The target was an antibiotic biosynthesis monooxygenase from an unclassified Streptomyces, possibly one domain of the full protein. Its site was a helical surface bordered by a strand, with hydrophobic patches set among charged side chains.

Target sequence: MSDDGTYWSSASWQVTEGKADEFIARWTDFLNWTNETTDGVLSGRLVRDAGDPHHFLSFGSWRDADAIDAWRADPQFAVHFGACRAVCEDVRAASYEVVVSG

The binder was an antibody Fv, which began as: VH: QVQLQQSGTELKKPGASVKISCKATGYLSPHDAMEWIKQRPGHGLEWIGEIFPKKGRTNYNENFKGKATFTANTSSNTVYMQLSSLTSEDSAVYYCARRDIITDRRYWGQGTLVTVSA VL: DIVMTQSQKFMSTSVGDRVSVTCKASQNVYELLAWYQEKPGQSPKTLIYSVSKRFSGVPDRFTGSASGTDFTLTITNVQSEDLAEYFCQQNVKYPFTFGGGTKLEIK

Predicted starting complex, target first:
């Protein structure tokens, strides 16, 4: 899947000790929902922190910033994101614009 | 720490309009929804709607379409609600709230009393 | 609209007691349920968000739980300052509706 999108979503997930496998399953469901229903998503990745097995970063690549906003405004986003958050101690998220590509 | 400061008490006649404000301290992100909630004695709390100030997107409770209008001044971190064609049913305390859609946390303003009487 | 029902309009308790405030949703609201406290003469304050997560500064004697569409705010070791009205709210579907409120009186 191409990740040449101009706009990116990202979140940092501090998962509750012992819940990493469950978090990965919930995030996978969230990704599947996003891919099946959301216009403008290009790719998604979940990566694990090599120094903390309960810390993850997620990334989404998007065609435009309005697609990110529409995705986050969908009531089903709150359901899926909330399911992931429920097994975390903390979550932080932001939107980004690509300023350097190589 | 986010704090919300609402404008002061309003005394109005039926048929007038009123515009009340809510100013947030600190940074408002694209994930921040600024909401308005009505409280009347005996009617509990009613969600009026929300504005996402950075993009201007609004969502209204159908019961308040045509009654309430939201606007924002992003340079001052201030949102406004205008209530039109006031009647006694509009007499209430109106709260603004900031909701972070990422964490689902909500911060409440102190409320603004609007009284509509002849 | 999703109807949030707090069947207990008034409750009376004593300092040191355990009390439970209940809220029922008319349809699934998942984890998107919050509890607010409104003390006399004050604005509402968030106590609990996402069913069971405490807001900053909220004592651990406040806990939230759920069973299906039935939600509970439990207050243990009730203090005199807990005199307030308690509201639930769902954040699943517009409009984001509130329960009718439960007024807690401390003897």
């Amino acid at each position: 899947m191409s990740d040449d999108g101009t706009y990116w979503s990202s979140a940092s997930w501090q998962v509750t000790e012992g819940k990493a496998d469950e978090f990965i399953a919930r995030w996978t469901d969230f990704l599947n929902w996003t891919n099946e229903t959301t216009d403008g998503v290009l790719s998604g990745r979940l990566v694990r922190d090599a120094g903390d097995p309960h810390h993850f970063l997620s990334f989404g690549s998007w065609r435009d910033a309005d697609a990110i906003d529409a995705w986050r405004a969908d009531p089903q986003f709150a359901v899926h994101f909330g399911a992931c958050r429920a097994v975390c101690e903390d979550v932080r998220a932001a939107s980004y614009e690509v300023v350097v590509s190589g | 720490q986010v704090q919300l400061q609402q404008s002061g008490t309003e005394l109005k006649k039926p048929g007038a309009s009123v515009k009340i404000s809510c100013k947030a301290t600190g940074y408002l992100s694209p994930h921040d929804a600024m909401e308005w909630i009505k409280q009347r004695p005996g009617h509990g709390l009613e969600w009026i709607g929300e504005i996402f100030p950075k993009k201007g997107r609004t969502n209204y409770n159908e019961n308040f379409k045509g009654k309430a209008t939201f606007t924002a001044n992003t340079s001052s971190n201030t949102v406004y609600m205008q209530l039109s064609s006031l009647t006694s049913e509009d007499s209430a305390v109106y709260y603004c709230a900031r909701r972070d859609i990422i964490t689902d946390r909500r911060y409440w303003g102190q409320g603004t009393l609007v009284t509509v009487s002849a | 609209d999703i109807v949030m029902t707090q069947s207990q309009k008034f409750m009376s308790t004593s300092v040191g007691d355990r009390v439970s405030v209940t809220c029922k949703a008319s349809q699934n609201v998942y984890e998107l349920l919050a509890w607010y406290q409104e003390k006399p003469g004050q604005s509402p304050k968030t106590l609990i968000y996402s069913v069971s997560k405490r807001f900053s500064g909220v004592p651990d004697r406040f806990t939230g739980s759920a069973s299906g569409t039935d939600f509970t705010l439990t207050i243990t070791n009730v203090q005199s300052e807990d005199l307030a009205e308690y509201f639930c709210q769902q954040n699943v579907k517009y409009p984001f509706t509130f329960g009718g409120g439960t007024k807690l009186e401390i003897k």

Numbering runs sequentially along each chain. Binder residues are marked heavy or light, and all others belong to the target. Every structure and outcome here was computed, and none was measured.

At the start, heavy Ile101 lay against Arg72, while heavy Ile102 covered Phe81, Val91 and Ala93 and made a backbone hydrogen bond to Arg85. Heavy Lys55 paired with Asp69, and the light chain ran from Ala78 to Cys88. Each mutant was built on the best design so far, the incumbent, and judged against it.

Once heavy K55H and light E31I, L32I and S50P were adopted together, the binder was predicted to bind more loosely. The replacements removed the heavy Lys55 salt bridge to Asp69 and the light Ser50 hydrogen bond to Arg85, and altered light Glu31 and Leu32, which had rested on Ala86 and on Ala78 and Val79, respectively. No reliable pose emerged, and no single replacement could be blamed.

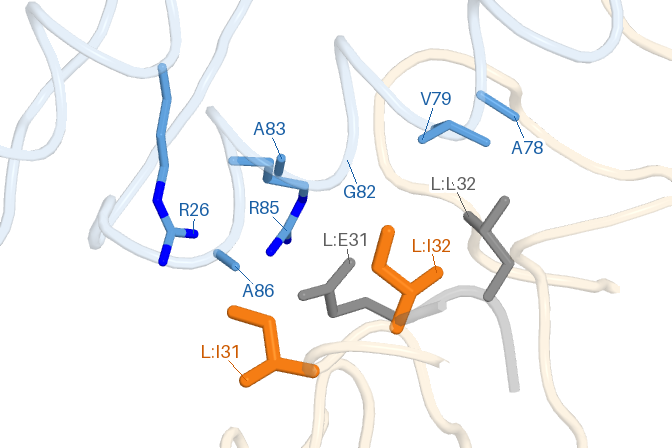
Light L32I and E31I near Ala78, Val79 and Ala86, with old side chains in gray, new ones in orange and target residues in blue. Dashes in these pictures mark polar contacts in a single prediction; a bond that most other predictions lack is treated as absent in the text.

In silico, light Y30E raised affinity for the target. In CDR-L1, the tyrosine had leaned on Val79, whereas the glutamate formed a salt bridge with Arg26. Light Leu32 left Ala78 and Val79, heavy His31 reached Ala93, and heavy Arg57 engaged Asp66 and Ala70. The benefit may therefore have come from a wider resettling as well as the new charge pair. This mutant became the incumbent.

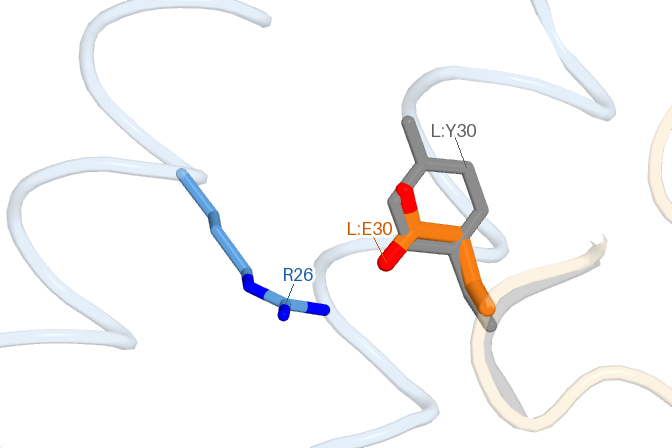
Light Y30E beside Arg26, with the old binder laid onto the new pose.

Provided heavy K55H was present, the modelled hold on the target tightened. By now this CDR-H2 lysine only grazed Asp66 and Asp69, while the histidine settled against Asp69. A compact ring perhaps fitted better than a long, flexible cation, although heavy His31 lost its hydrogen bond to Arg72 and its contact with Ala93. The replacement was carried forward.

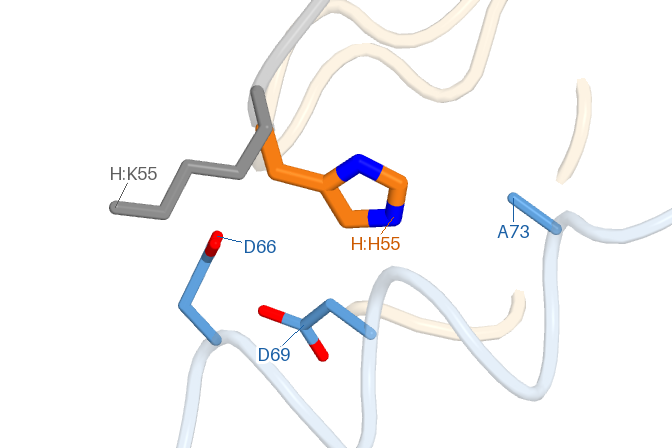
Heavy K55H near Asp66, Asp69 and Ala73.

Light Y94R amounted to a large downgrade to predicted binding. The CDR-L3 tyrosine had covered Pro75 and Ala78; arginine stayed on Pro75 and hydrogen-bonded to its backbone, but gave up Ala78. Heavy Asn59 lost its contacts and light Glu30 its salt bridge, despite new light-chain packing on Val79 and Ala86. This nonpolar patch seemed to prefer a broad ring to a charge.

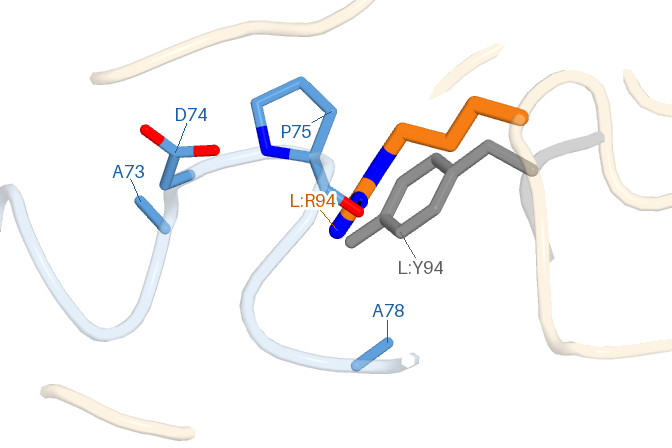
Light Y94R near Pro75 and Ala78.

Heavy N59D, compared with the incumbent, produced far looser computed binding. The CDR-H2 asparagine had hydrogen-bonded to the Ala73 backbone and touched Pro75. Aspartate has nearly the same shape but cannot donate a hydrogen bond to a backbone carbonyl, a plausible cause, though the mutant gave no dependable pose in which to check it.

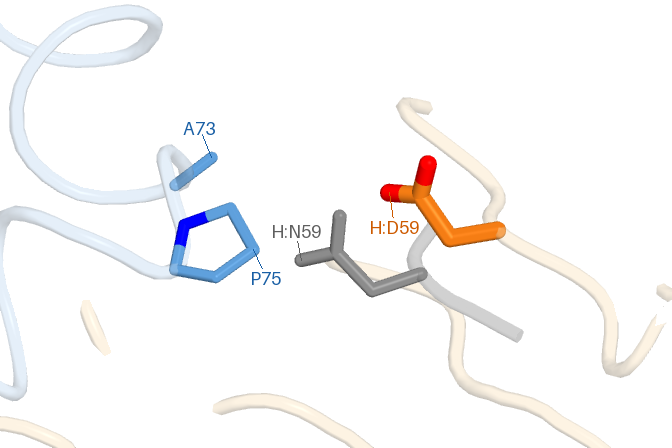
Heavy N59D near Ala73 and Pro75.

With heavy H31N, R57M, I101Y and I102S in place, the binder was expected to bind much more loosely. Heavy His31 and Ile101 had flanked Arg72, heavy Arg57 had paired with Asp66, and heavy Ile102 had filled the patch around Phe81. Losing both a charge and hydrophobic bulk could have been costly, but the pose was uncertain and the effects inseparable.

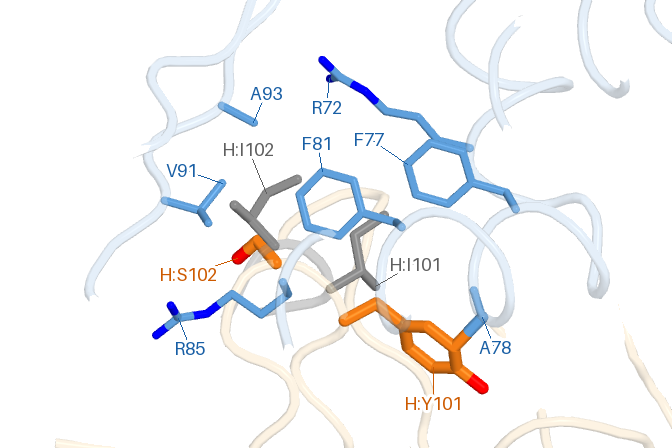
Heavy I102S and I101Y near Arg72, Phe81, Arg85 and Val91.

In the model, heavy I102P sharply lowered affinity. This CDR-H3 isoleucine had packed against Phe81, Val91, Arg92 and Ala93 while its backbone bonded to Arg85. Proline has less reach, lacks a backbone NH and constrains the loop. Any of these could have mattered, as no trustworthy pose was found.

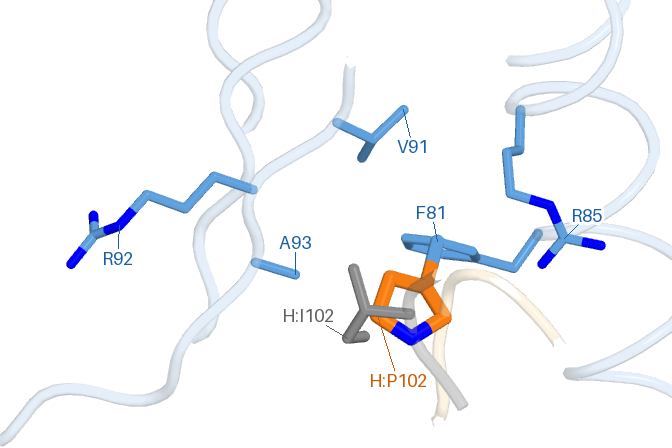
Heavy I102P near Phe81, Arg85, Val91 and Ala93.

When heavy P30A and light E30Y, L32E and S50G were combined, the predicted hold tightened. Light Glu32 kept the leucine's contact with Gly82 and added a salt bridge to Arg85, which lost its bridge to heavy Asp104. The restored light Tyr30 gave up the Arg26 pairing and lay on Ala83. Light Ser50 had only brushed Arg85 and glycine made no lasting contact, while heavy position 30 stayed marginal to Asp69. Heavy His31 regained its hydrogen bond to Arg72. The new acid beside Arg85 was an attractive explanation, but it was never tested alone. All four replacements entered the incumbent.

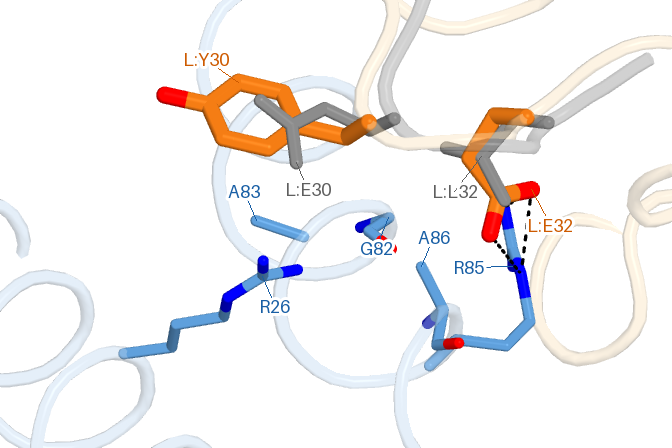
Light L32E and E30Y near Arg26, Gly82, Ala83 and Arg85.

Heavy F52N counted as a severe downgrade to modelled binding. The CDR-H2 phenylalanine had rested on Ala73, and a small polar amide would cover that methyl group poorly. The ring may also have supported its own loop, but without a credible pose this remained conjecture.

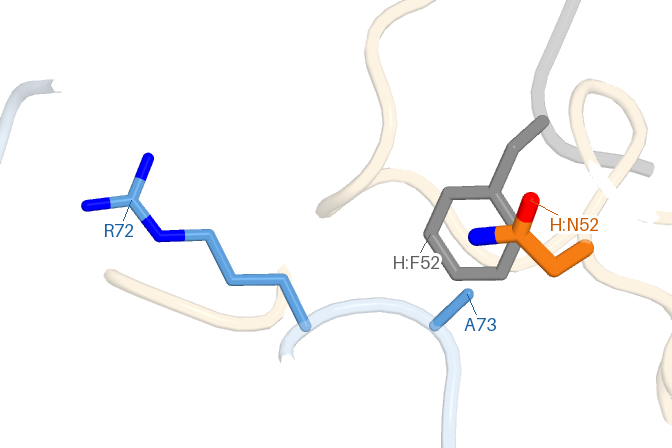
Heavy F52N near Arg72 and Ala73.

Set against the incumbent, heavy I102Y gave looser predicted binding. Tyrosine kept Phe81, Ala93 and the backbone bond to Arg85, reached Phe77 and Ala94, and hydrogen-bonded to Arg72. Heavy Asp104 also regained its salt bridge. However, the ring left Val91 and Arg92, heavy His31 lost its bond to Arg72, and light Tyr94 slipped off Ala78. The branched aliphatic side chain apparently fitted better despite its shorter reach.

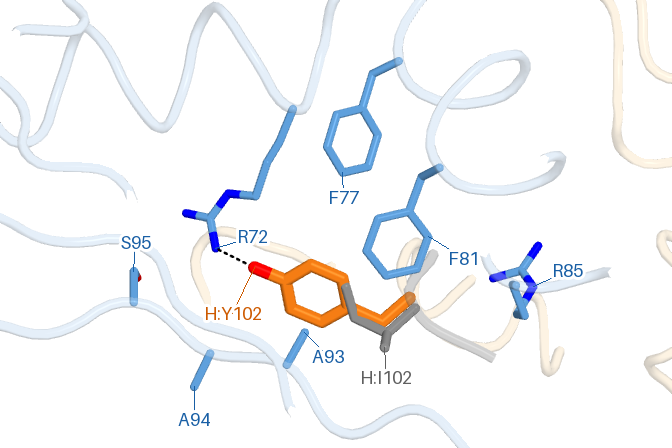
Heavy I102Y near Arg72, Phe77, Phe81 and Ala93.

Once heavy D104Q was introduced, the binder was computed to bind about as before. The CDR-H3 aspartate had touched Arg85 without a salt bridge, and glutamine merely skimmed Arg85 and Ala78. Contacts lapsed between heavy Ile101 and Arg85, heavy Ile102 and Arg92, and light Tyr94 and Ala78, at no evident cost. The charge seemed dispensable, perhaps because light Glu32 already paired with Arg85. The incumbent stayed.

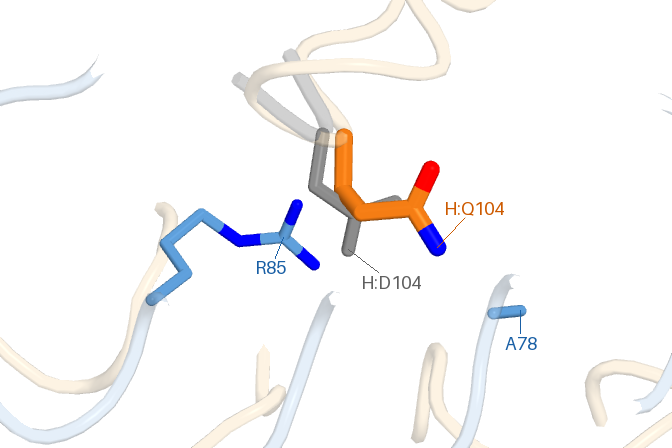
Heavy D104Q near Ala78 and Arg85.

In silico, light Y30F left affinity essentially unaltered. Both rings lay on Ala83, suggesting that the hydroxyl contributed little, and the tyrosine was retained.

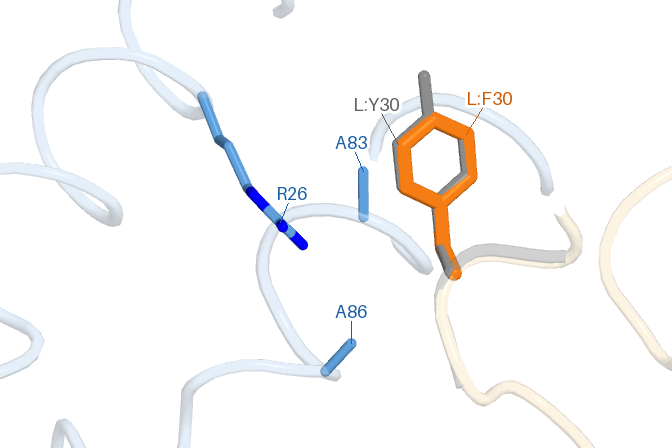
Light Y30F near Arg26, Ala83 and Ala86.

With heavy R57E present, the expected hold on the target loosened. The CDR-H2 arginine had paired with Asp66 and stretched across Ala70 and Ala73, whereas glutamate kept only Ala73. Reversing the charge removed the salt bridge and probably added repulsion near Asp66 and Asp69.

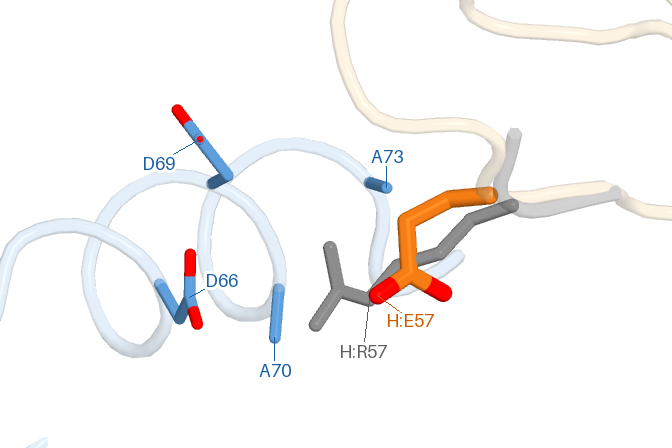
Heavy R57E near Asp66, Asp69, Ala70 and Ala73.

The reversion heavy H55K was a major downgrade to computed binding. Lysine still touched Asp69 and formed a salt bridge with Asp66, but heavy Arg57 lost its own bridge there. Light Tyr30 also left Ala83, while heavy Asp104 paired with Arg85 and light Glu31 met Ala86. The two cations may have competed for one aspartate, and the result agreed with the earlier preference for histidine.

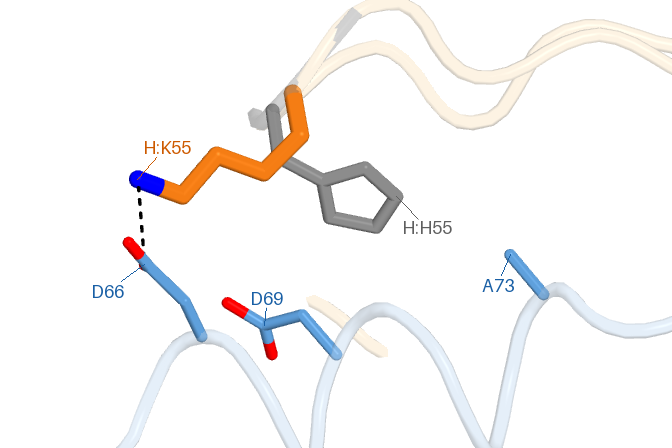
Heavy H55K near Asp66, Asp69 and Ala73.

Heavy I101Y, relative to the incumbent, produced much looser predicted binding. The backbone bond to Arg85 survived, but the side chain moved from Arg72 to Ala78. Heavy His31 lost Arg72 as well, heavy Asn59 left Pro75, and heavy Arg99 came close to the like-charged Arg85. New contacts from heavy Asp104 to Arg85 and light Glu31 to Ala86 did not compensate. The ring was probably too bulky for the isoleucine's place.

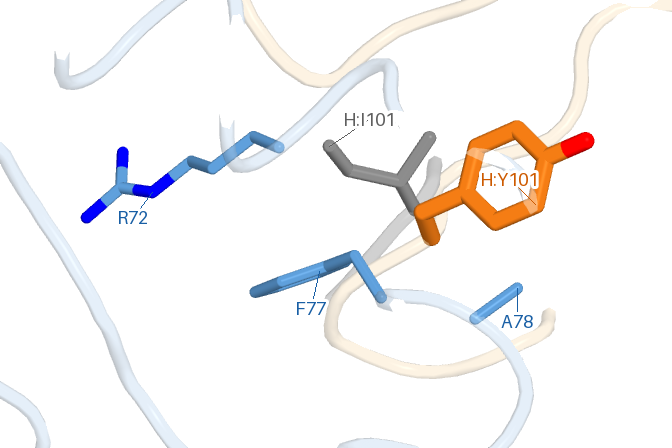
Heavy I101Y near Arg72, Phe77 and Ala78.

The best design overall differed from the start by heavy P30A and K55H and light L32E and S50G. It was predicted to bind far better than the starting Fv, with a confidently modelled interface.

Final sequence: VH: QVQLQQSGTELKKPGASVKISCKATGYLSAHDAMEWIKQRPGHGLEWIGEIFPKHGRTNYNENFKGKATFTANTSSNTVYMQLSSLTSEDSAVYYCARRDIITDRRYWGQGTLVTVSA VL: DIVMTQSQKFMSTSVGDRVSVTCKASQNVYEELAWYQEKPGQSPKTLIYGVSKRFSGVPDRFTGSASGTDFTLTITNVQSEDLAEYFCQQNVKYPFTFGGGTKLEIK

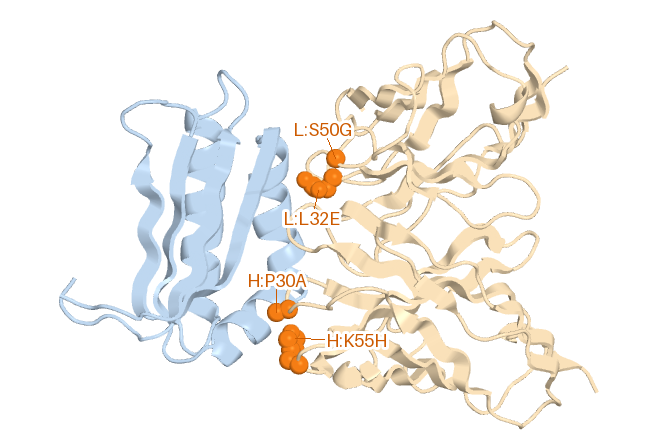
The whole final complex, with the target in pale blue, the binder in pale orange and side chains that differ from the start as orange spheres.

For this target, the predictions favored branched aliphatic side chains at heavy 101 and 102, set against Arg72 and the Phe81 patch, with backbone bonds to Arg85. In CDR-H2 they favored an aromatic ring at heavy 52 over Ala73, histidine at heavy 55 against Asp69, arginine at heavy 57 for Asp66, and a neutral hydrogen-bond donor at heavy 59. On the light chain, they favored tyrosine at 94 over Pro75 and Ala78 and, with less direct support, glutamate at 32 facing Arg85. In that setting, light 30 accepted either tyrosine or phenylalanine, and heavy 104 did not need its charge.

The predictions argued against tyrosine at heavy 101 or 102, proline at heavy 102, acids at heavy 57 or 59, lysine at heavy 55, a small polar residue at heavy 52 and arginine at light 94. An added salt bridge or hydrogen bond was no guarantee of improvement when neighboring residues lost their partners.